# An antibody Fv against UPF0102 protein CW354_07245

The surface covered by our binder had two parts: a helix bearing arginines and hydrophobic side chains, and a neighbouring stretch of loop and strand. It belonged to UPF0102 protein CW354_07245, from Parvularculaceae. Nothing here was measured; every structure and every outcome was computed.

The target sequence: MTPGAETDRRRRAERGGRRAEFLASLTLMLKGFAILERRFKTPAGEIDLIAKRGPLLVFAKVKARGTADQAVEAVTASARRRIERAAGLFLARRAHLAECVMRYDILAVSGLRVRHKPDAWREGE

The starting antibody Fv: VH: EVKLVESGGGLVQPGGSLKLSCATSGFTFSNALFYWVRQNSEKRLEWVAFINPDGKPTFYADIVKGRFTISRDNAKNTLYLQMSRLKSEDTAMYYCTRLEAIMVTPNEVQLISSDWGQGTLVTVSA VL: DIQMTQTTSSLSASLGDRVTISCRASQDIDGYLNWYQQKPDGTVKLLIFYASRLYSGVPSRFSGSGSGTDYSLTISNLEQEDIATYFCQQTDEFPPTFGGGTKLEIL

Folding the sequences together gives this model.
Amino acid sequence: MTPGAETDRRRRAERGGRRAEFLASLTLMLKGFAILERRFKTPAGEIDLIAKRGPLLVFAKVKARGTADQAVEAVTASARRRIERAAGLFLARRAHLAECVMRYDILAVSGLRVRHKPDAWREGE
Amino acid sequence: EVKLVESGGGLVQPGGSLKLSCATSGFTFSNALFYWVRQNSEKRLEWVAFINPDGKPTFYADIVKGRFTISRDNAKNTLYLQMSRLKSEDTAMYYCTRLEAIMVTPNEVQLISSDWGQGTLVTVSA
Amino acid sequence: DIQMTQTTSSLSASLGDRVTISCRASQDIDGYLNWYQQKPDGTVKLLIFYASRLYSGVPSRFSGSGSGTDYSLTISNLEQEDIATYFCQQTDEFPPTFGGGTKLEIL
């Protein structure tokens, strides 16, 4: 594998991820969510989008995949655990959100369209 | 009434630069998405560039990447396309379009080009 | 990139006719297909989105159908104002590509 080919592949993935994140955030806003954070980074992991609608707090993983099923299959158990740990760190400094109902969602993005899988997994699954 | 009005087109030599403007009214500009589409002399429509409400991220068609820059001024309700190192193949009518997000099923959203400007002609000729 | 093909580049019909304009995608686009009308003066308007949904303000004589790779726009009871070029566009994958257009003329 040549260095140039690996760098090009990484750049394409980053462009896809940024495009996907943007369209995913639009989808959540259309459903009445306020976006609280984008690319929330912690030592334990990263969350693509954090959004809130009333008492519902959503931690979303965004995948540049054609179907919701493909996107769900692409989020590994280890990725889910990292997102869950990052969610804990997010909440640790935001006591006013402590009574929110937490939900983990996946958004599959392709082209100019988004498919939303609400409640894609539960903590520990 | 939604209005989009392009300007800044004209005749330019290869290697030259132009800046297109798209003045808008009739909707909340700061929340809107836009892209530029161009139509060549053979009437082929081609997506050029895309911008979100906060000005990032921006995306470009491969054939214009590195040469064109899409931007917006939310205070002036105006979208821009800065074109540099122009080539004869960039000769086209340039349209700005407003994208509208539509929920097509309970869990699926599509962006549509709901409103188009009248276009501004760019001619790149020696 | 997904190629969008409109094999008929030009079509002639009479007032009152029903015409069908075809569009084919190089791969399954799962109904993410739009239709646009471009008048002779260059004005472009959205007609149909999501293969069959009529955009607000568009006359009901316009309709869209299809799935997978094959889609069509039908215009019933043609009127003089329907003189235009019609373009399909897929939005399933970037870049959002357009068909080559079908020019409709009324005899």

H: and L: mark the binder's heavy and light chains, and residues without a prefix are the target's. Numbering is sequential along each chain.

## L:D30->K/L:D92->S

We began with two aspartates. L:D30 formed a salt bridge with R115, while L:D92 paired with R113 and hydrogen-bonded through its backbone to S110 and G111. The variant was predicted to be a far worse binder than the start.

It could not be placed reliably. Removing two negative charges and adding a positive one beside arginines was a plausible cause, though the substitutions were not separated.

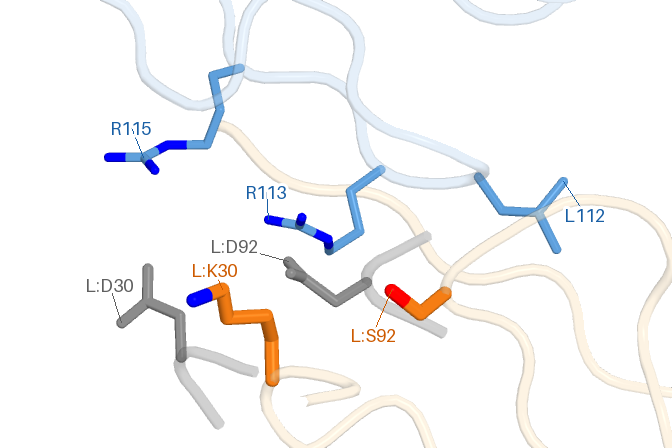
L:D30->K/L:D92->S near L112, R113 and R115, with old side chains gray, new ones orange and target residues blue. Throughout, dashed lines are the polar contacts of just the one model drawn; only those that persist from model to model count as bonds in the text.

## L:Y32->R/L:T91->S

L:Y32 lay against R113, and L:T91 touched L112 and shared a backbone hydrogen bond with it. With both changed, the computed outcome was a steep decline in binding.

No trustworthy arrangement emerged. The new arginine may have repelled R113, but the serine could also have mattered.

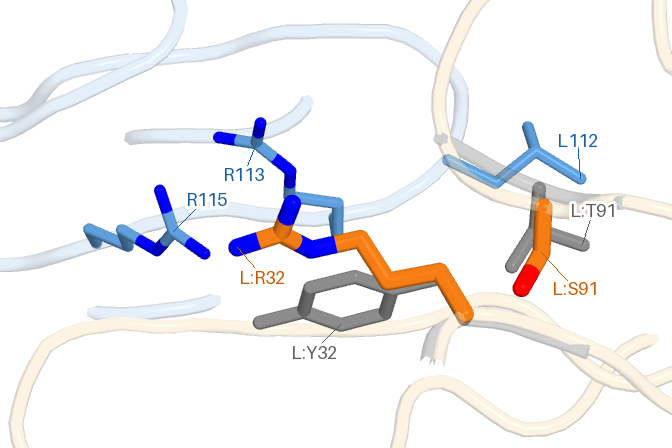
L:Y32->R/L:T91->S laid onto the earlier pose, with L112, R113 and R115.

## H:L33->F/H:F50->W

H:L33 rested on F22, which H:F50 only grazed. Against the best design so far, this pair likely tied on predicted binding, and was left behind.

The phenylalanine met L23 and L26, and the tryptophan reached R19 and L112. Elsewhere, H:K65 no longer sat near the like-charged R15. These contacts did not explain the lack of gain.

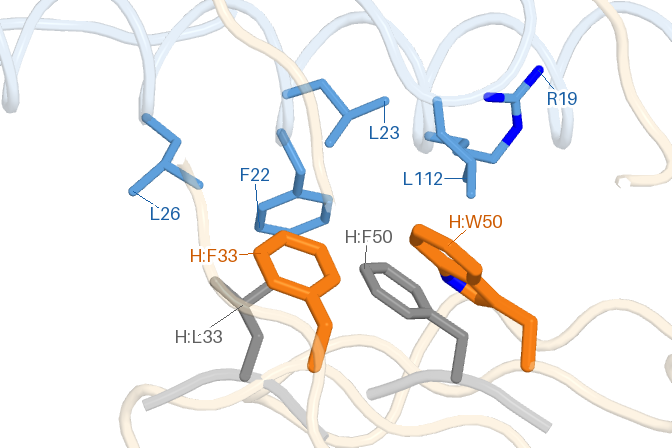
H:L33->F/H:F50->W among R19, F22, L23, L26 and L112.

## H:E108->Y

In CDR-H3, H:E108 lay along R115 and formed a salt bridge with it. The bottom line on tyrosine: much poorer predicted binding.

The model left the binder's position uncertain. Presumably a bulky, neutral ring could not replace the glutamate's charge.

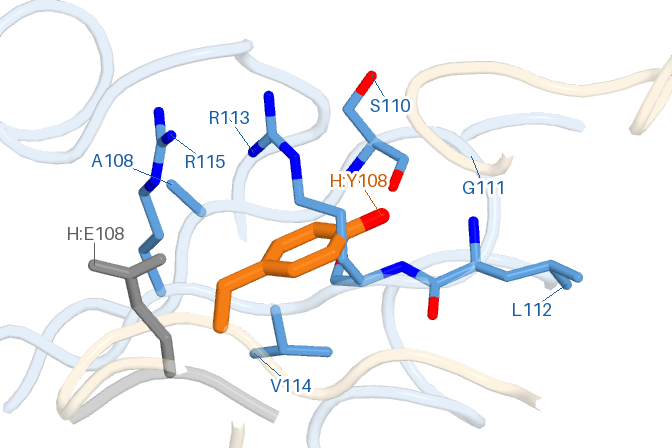
H:E108->Y overlaid on the earlier pose, beside R113, V114 and R115.

## H:L33->Y/H:V109->Y

H:L33 touched F22, while H:V109 sat against T27 and L30 and bonded backbone to backbone with V114. The double tyrosine variant was modelled as a far worse binder than the best design so far.

There were no dependable contacts to read. A ring at H:109 may have crowded the backbone pairing, but either substitution could have been responsible.

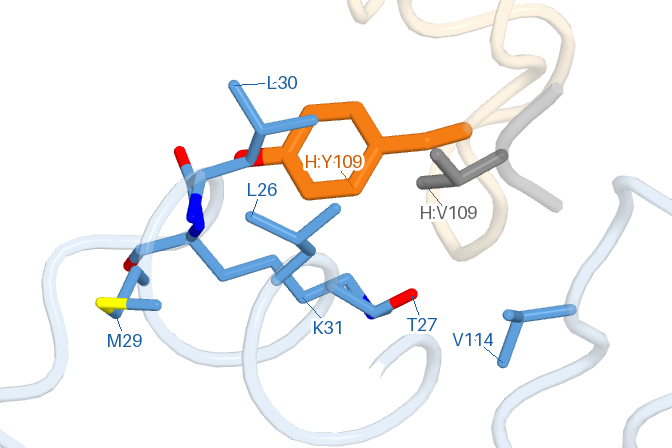
H:V109->Y laid onto the earlier pose, near T27, L30, K31 and V114.

## L:D30->G

This design changed only L:D30, the CDR-L1 partner of R115. The predicted result was a sharp drop in binding.

The complex had no convincing pose. The lost salt bridge was the likeliest cause, although glycine might also have loosened the loop.

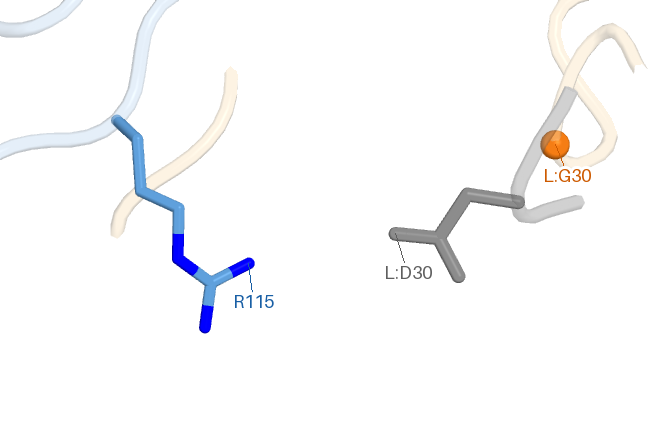
L:D30->G beside R115.

## H:P53->L

H:P53, in CDR-H2, pressed against F22. Compared with the best design so far, leucine likely lost on computed binding, and by a wide margin.

Its placement remained unresolved. Proline restricts the backbone, so it may have held the loop in shape around F22.

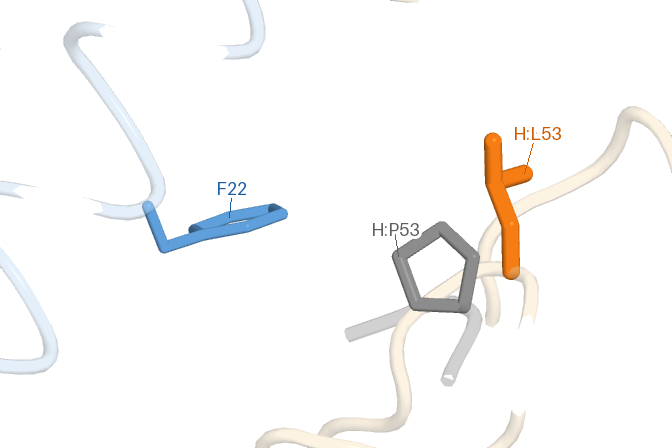
H:P53->L beside F22.

## H:I102->K/L:P96->G

H:I102 had no consistent contact with the target, whereas L:P96 leaned on L112. The verdict on this pair: poorer predicted binding, so we kept the starting design.

Neither new residue engaged the target steadily. L:D30 gained a salt bridge to R113, and H:N52 lost touch with F22. Reduced hydrophobic packing may have hurt, though the lysine's share was unknown.

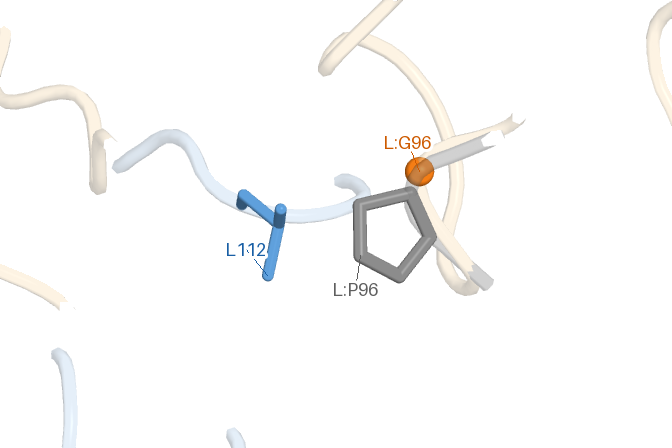
L:P96->G beside L112.

## H:L111->V

H:L111, in CDR-H3, touched L23 and L112 and hydrogen-bonded to the L112 backbone. The valine variant was predicted to bind better than the best design so far, and was carried forward.

Valine kept both interactions with L112 and gave up L23, so added contact was not the explanation. Perhaps its beta-branched side chain favored the extended backbone needed for pairing.

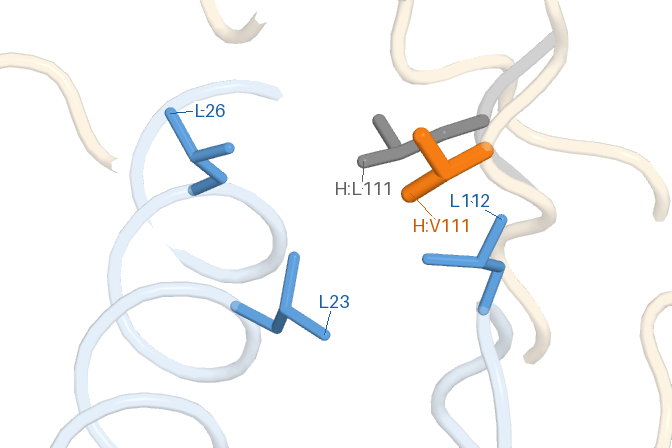
H:L111->V with L23, L26 and L112.

## H:E108->M

Next, methionine replaced the glutamate that paired with R115. The computed consequence was a large decline in binding.

Methionine still lay against R115, but without the salt bridge. Elsewhere, H:Y35 gained contact with L112 and H:P57 left R18. Together with the tyrosine result, this suggested that the position needed charge as well as packing.

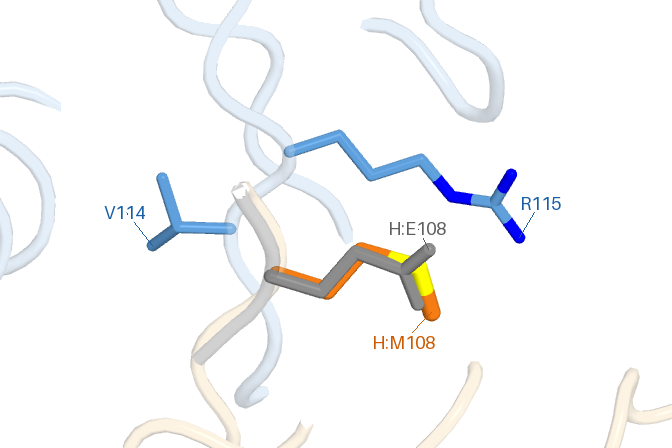
H:E108->M with V114 and R115.

## H:V109->Q

Here a polar amide replaced the valine lying on T27 and L30. Against the best design so far, it likely lost heavily on predicted binding.

Glutamine kept the local contacts, touched V114 and added hydrogen bonds to T27. However, H:V111 lost its packing against L112, and the bonds from L:T91 to L112 and L:D92 to S110 disappeared. Despite some other gains, the new bonds apparently did not repay burying an amide and disturbing its neighbours.

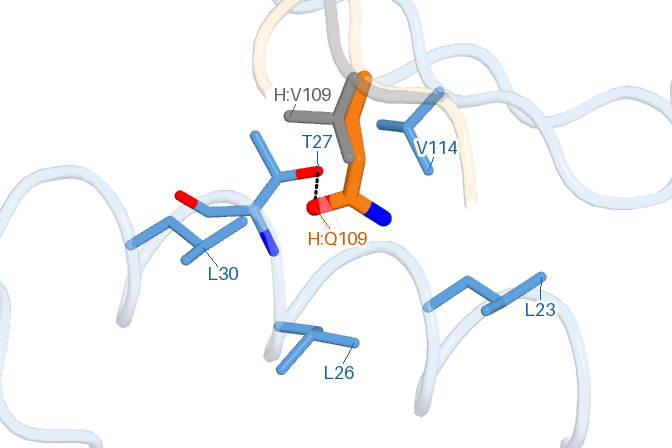
H:V109->Q among L23, L26, T27, L30 and V114.

## H:V109->F

What about a larger hydrophobic group in that same spot by T27, L30 and V114? The bottom line on phenylalanine: far poorer modelled binding.

No reliable complex was found. As in the design with tyrosine here, a rigid ring may not have fitted between helix and strand.

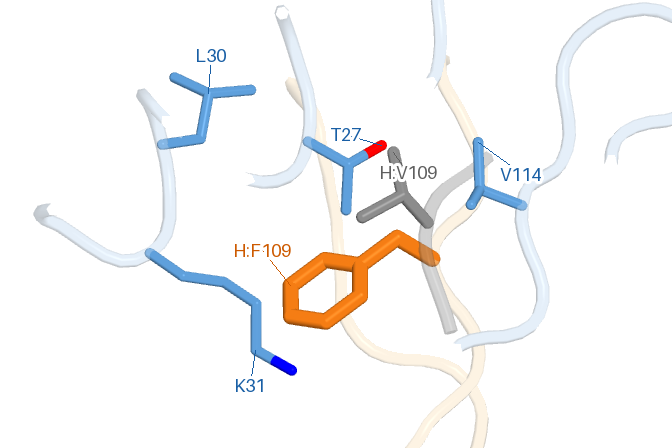
H:V109->F with T27, L30, K31 and V114.

## H:F50->W/H:N52->I

Back in CDR-H2, H:F50 now only brushed R19, and H:N52 rested on F22. This variant was predicted to be a better binder than the best design so far, and both substitutions were kept.

Tryptophan spanned R19, L23 and L112, while isoleucine offered F22 a nonpolar partner. Both plausibly improved packing. Tryptophan had earlier tied alongside H:L33->F, but neither substitution was tried alone, so the credit belonged to the pair.

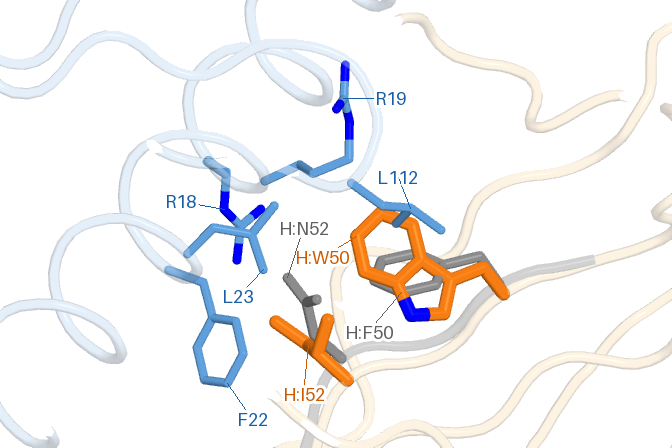
H:F50->W/H:N52->I among R18, R19, F22, L23 and L112.

## H:V109->M

The valine on T27 and L30 was then changed to methionine. The outcome for predicted binding was an improvement, and the substitution was carried forward.

Methionine preserved the backbone bond to V114 and nestled against L23, T27 and V114. H:M103 gained T27, and the H:E108 bridge to R115 and the L:F94 contact with L112 reappeared, while H:P57 drew back from R18. A flexible, nonpolar chain probably filled a space that suited neither rings nor an amide.

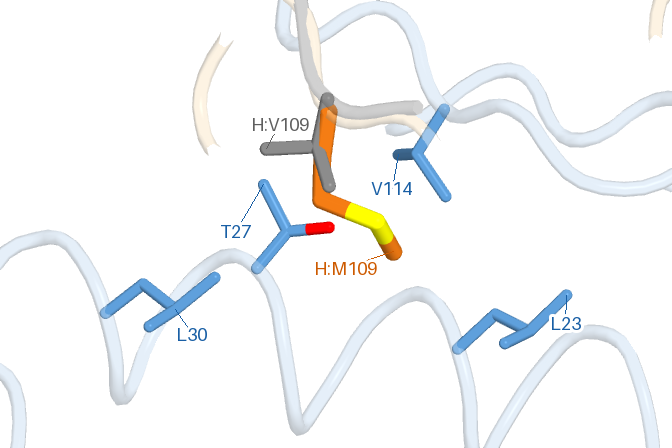
H:V109->M with L23, T27, L30 and V114.

## H:P57->M

H:P57, in CDR-H2, now scarcely reached R18. Against the best design so far, methionine likely tied on computed binding, so proline stayed.

The longer side chain touched both R18 and F22. The cost of ordering it may have offset that extra contact.

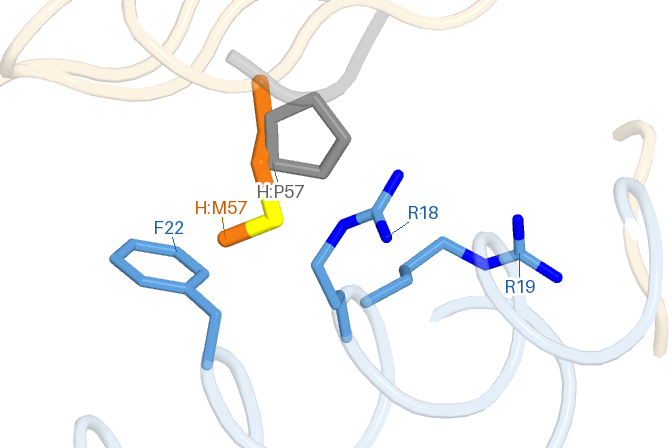
H:P57->M near R18, R19 and F22.

## L:F94->E

In CDR-L3, L:F94 covered R19, G111 and L112. The verdict on glutamate: predicted binding was about unchanged, and phenylalanine stayed.

Glutamate still touched R19 and G111 and formed a salt bridge with R19, but lost L112. It seemed a roughly even trade of packing for charge.

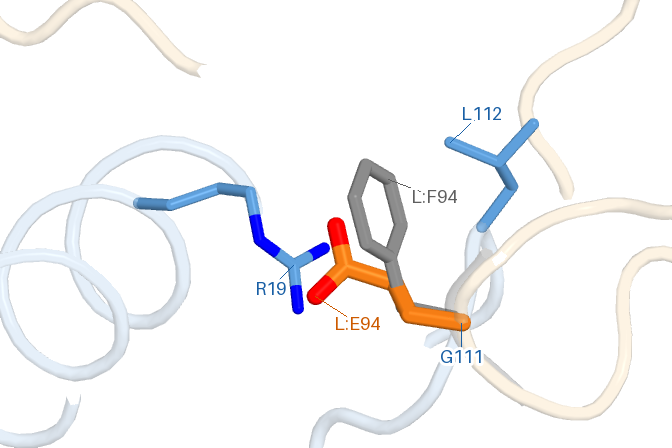
L:F94->E with R19, G111 and L112.

## H:F50->W/H:N52->I/H:V109->M/H:L111->V together

The best design overall carried these four substitutions. It was predicted to bind far better than the start, with a confidently modelled interface.

Its sequence: VH: EVKLVESGGGLVQPGGSLKLSCATSGFTFSNALFYWVRQNSEKRLEWVAWIIPDGKPTFYADIVKGRFTISRDNAKNTLYLQMSRLKSEDTAMYYCTRLEAIMVTPNEMQVISSDWGQGTLVTVSA VL: DIQMTQTTSSLSASLGDRVTISCRASQDIDGYLNWYQQKPDGTVKLLIFYASRLYSGVPSRFSGSGSGTDYSLTISNLEQEDIATYFCQQTDEFPPTFGGGTKLEIL

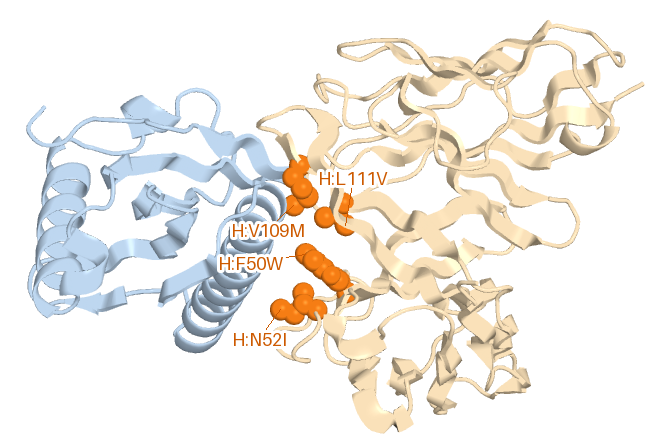
The whole final complex, with the target pale blue, the binder pale orange and side chains that differ from the start as orange spheres.

So what did this target want? The predictions favored backbone pairing along its strand and loop, with H:N107, H:M109 and H:V111 bonded to H116, V114 and L112. Flexible, nonpolar methionine suited H:109, and compact valine suited H:111.

They also favored acidic residues facing the arginines: H:E108 and L:D30 at R115, and possibly L:D92 at R113, which was never changed alone. Hydrophobic cover completed the interface, with H:L33, H:I52 and H:P53 around F22, and H:W50, L:F94 and L:P96 around L112. H:57 tolerated methionine and L:94 glutamate, without gain.

The predictions argued against removing the acids beside R115, replacing H:P53 with leucine, or putting a ring or an amide at H:109. On the weaker evidence of paired substitutions, they also discouraged positive charge near R113 and R115.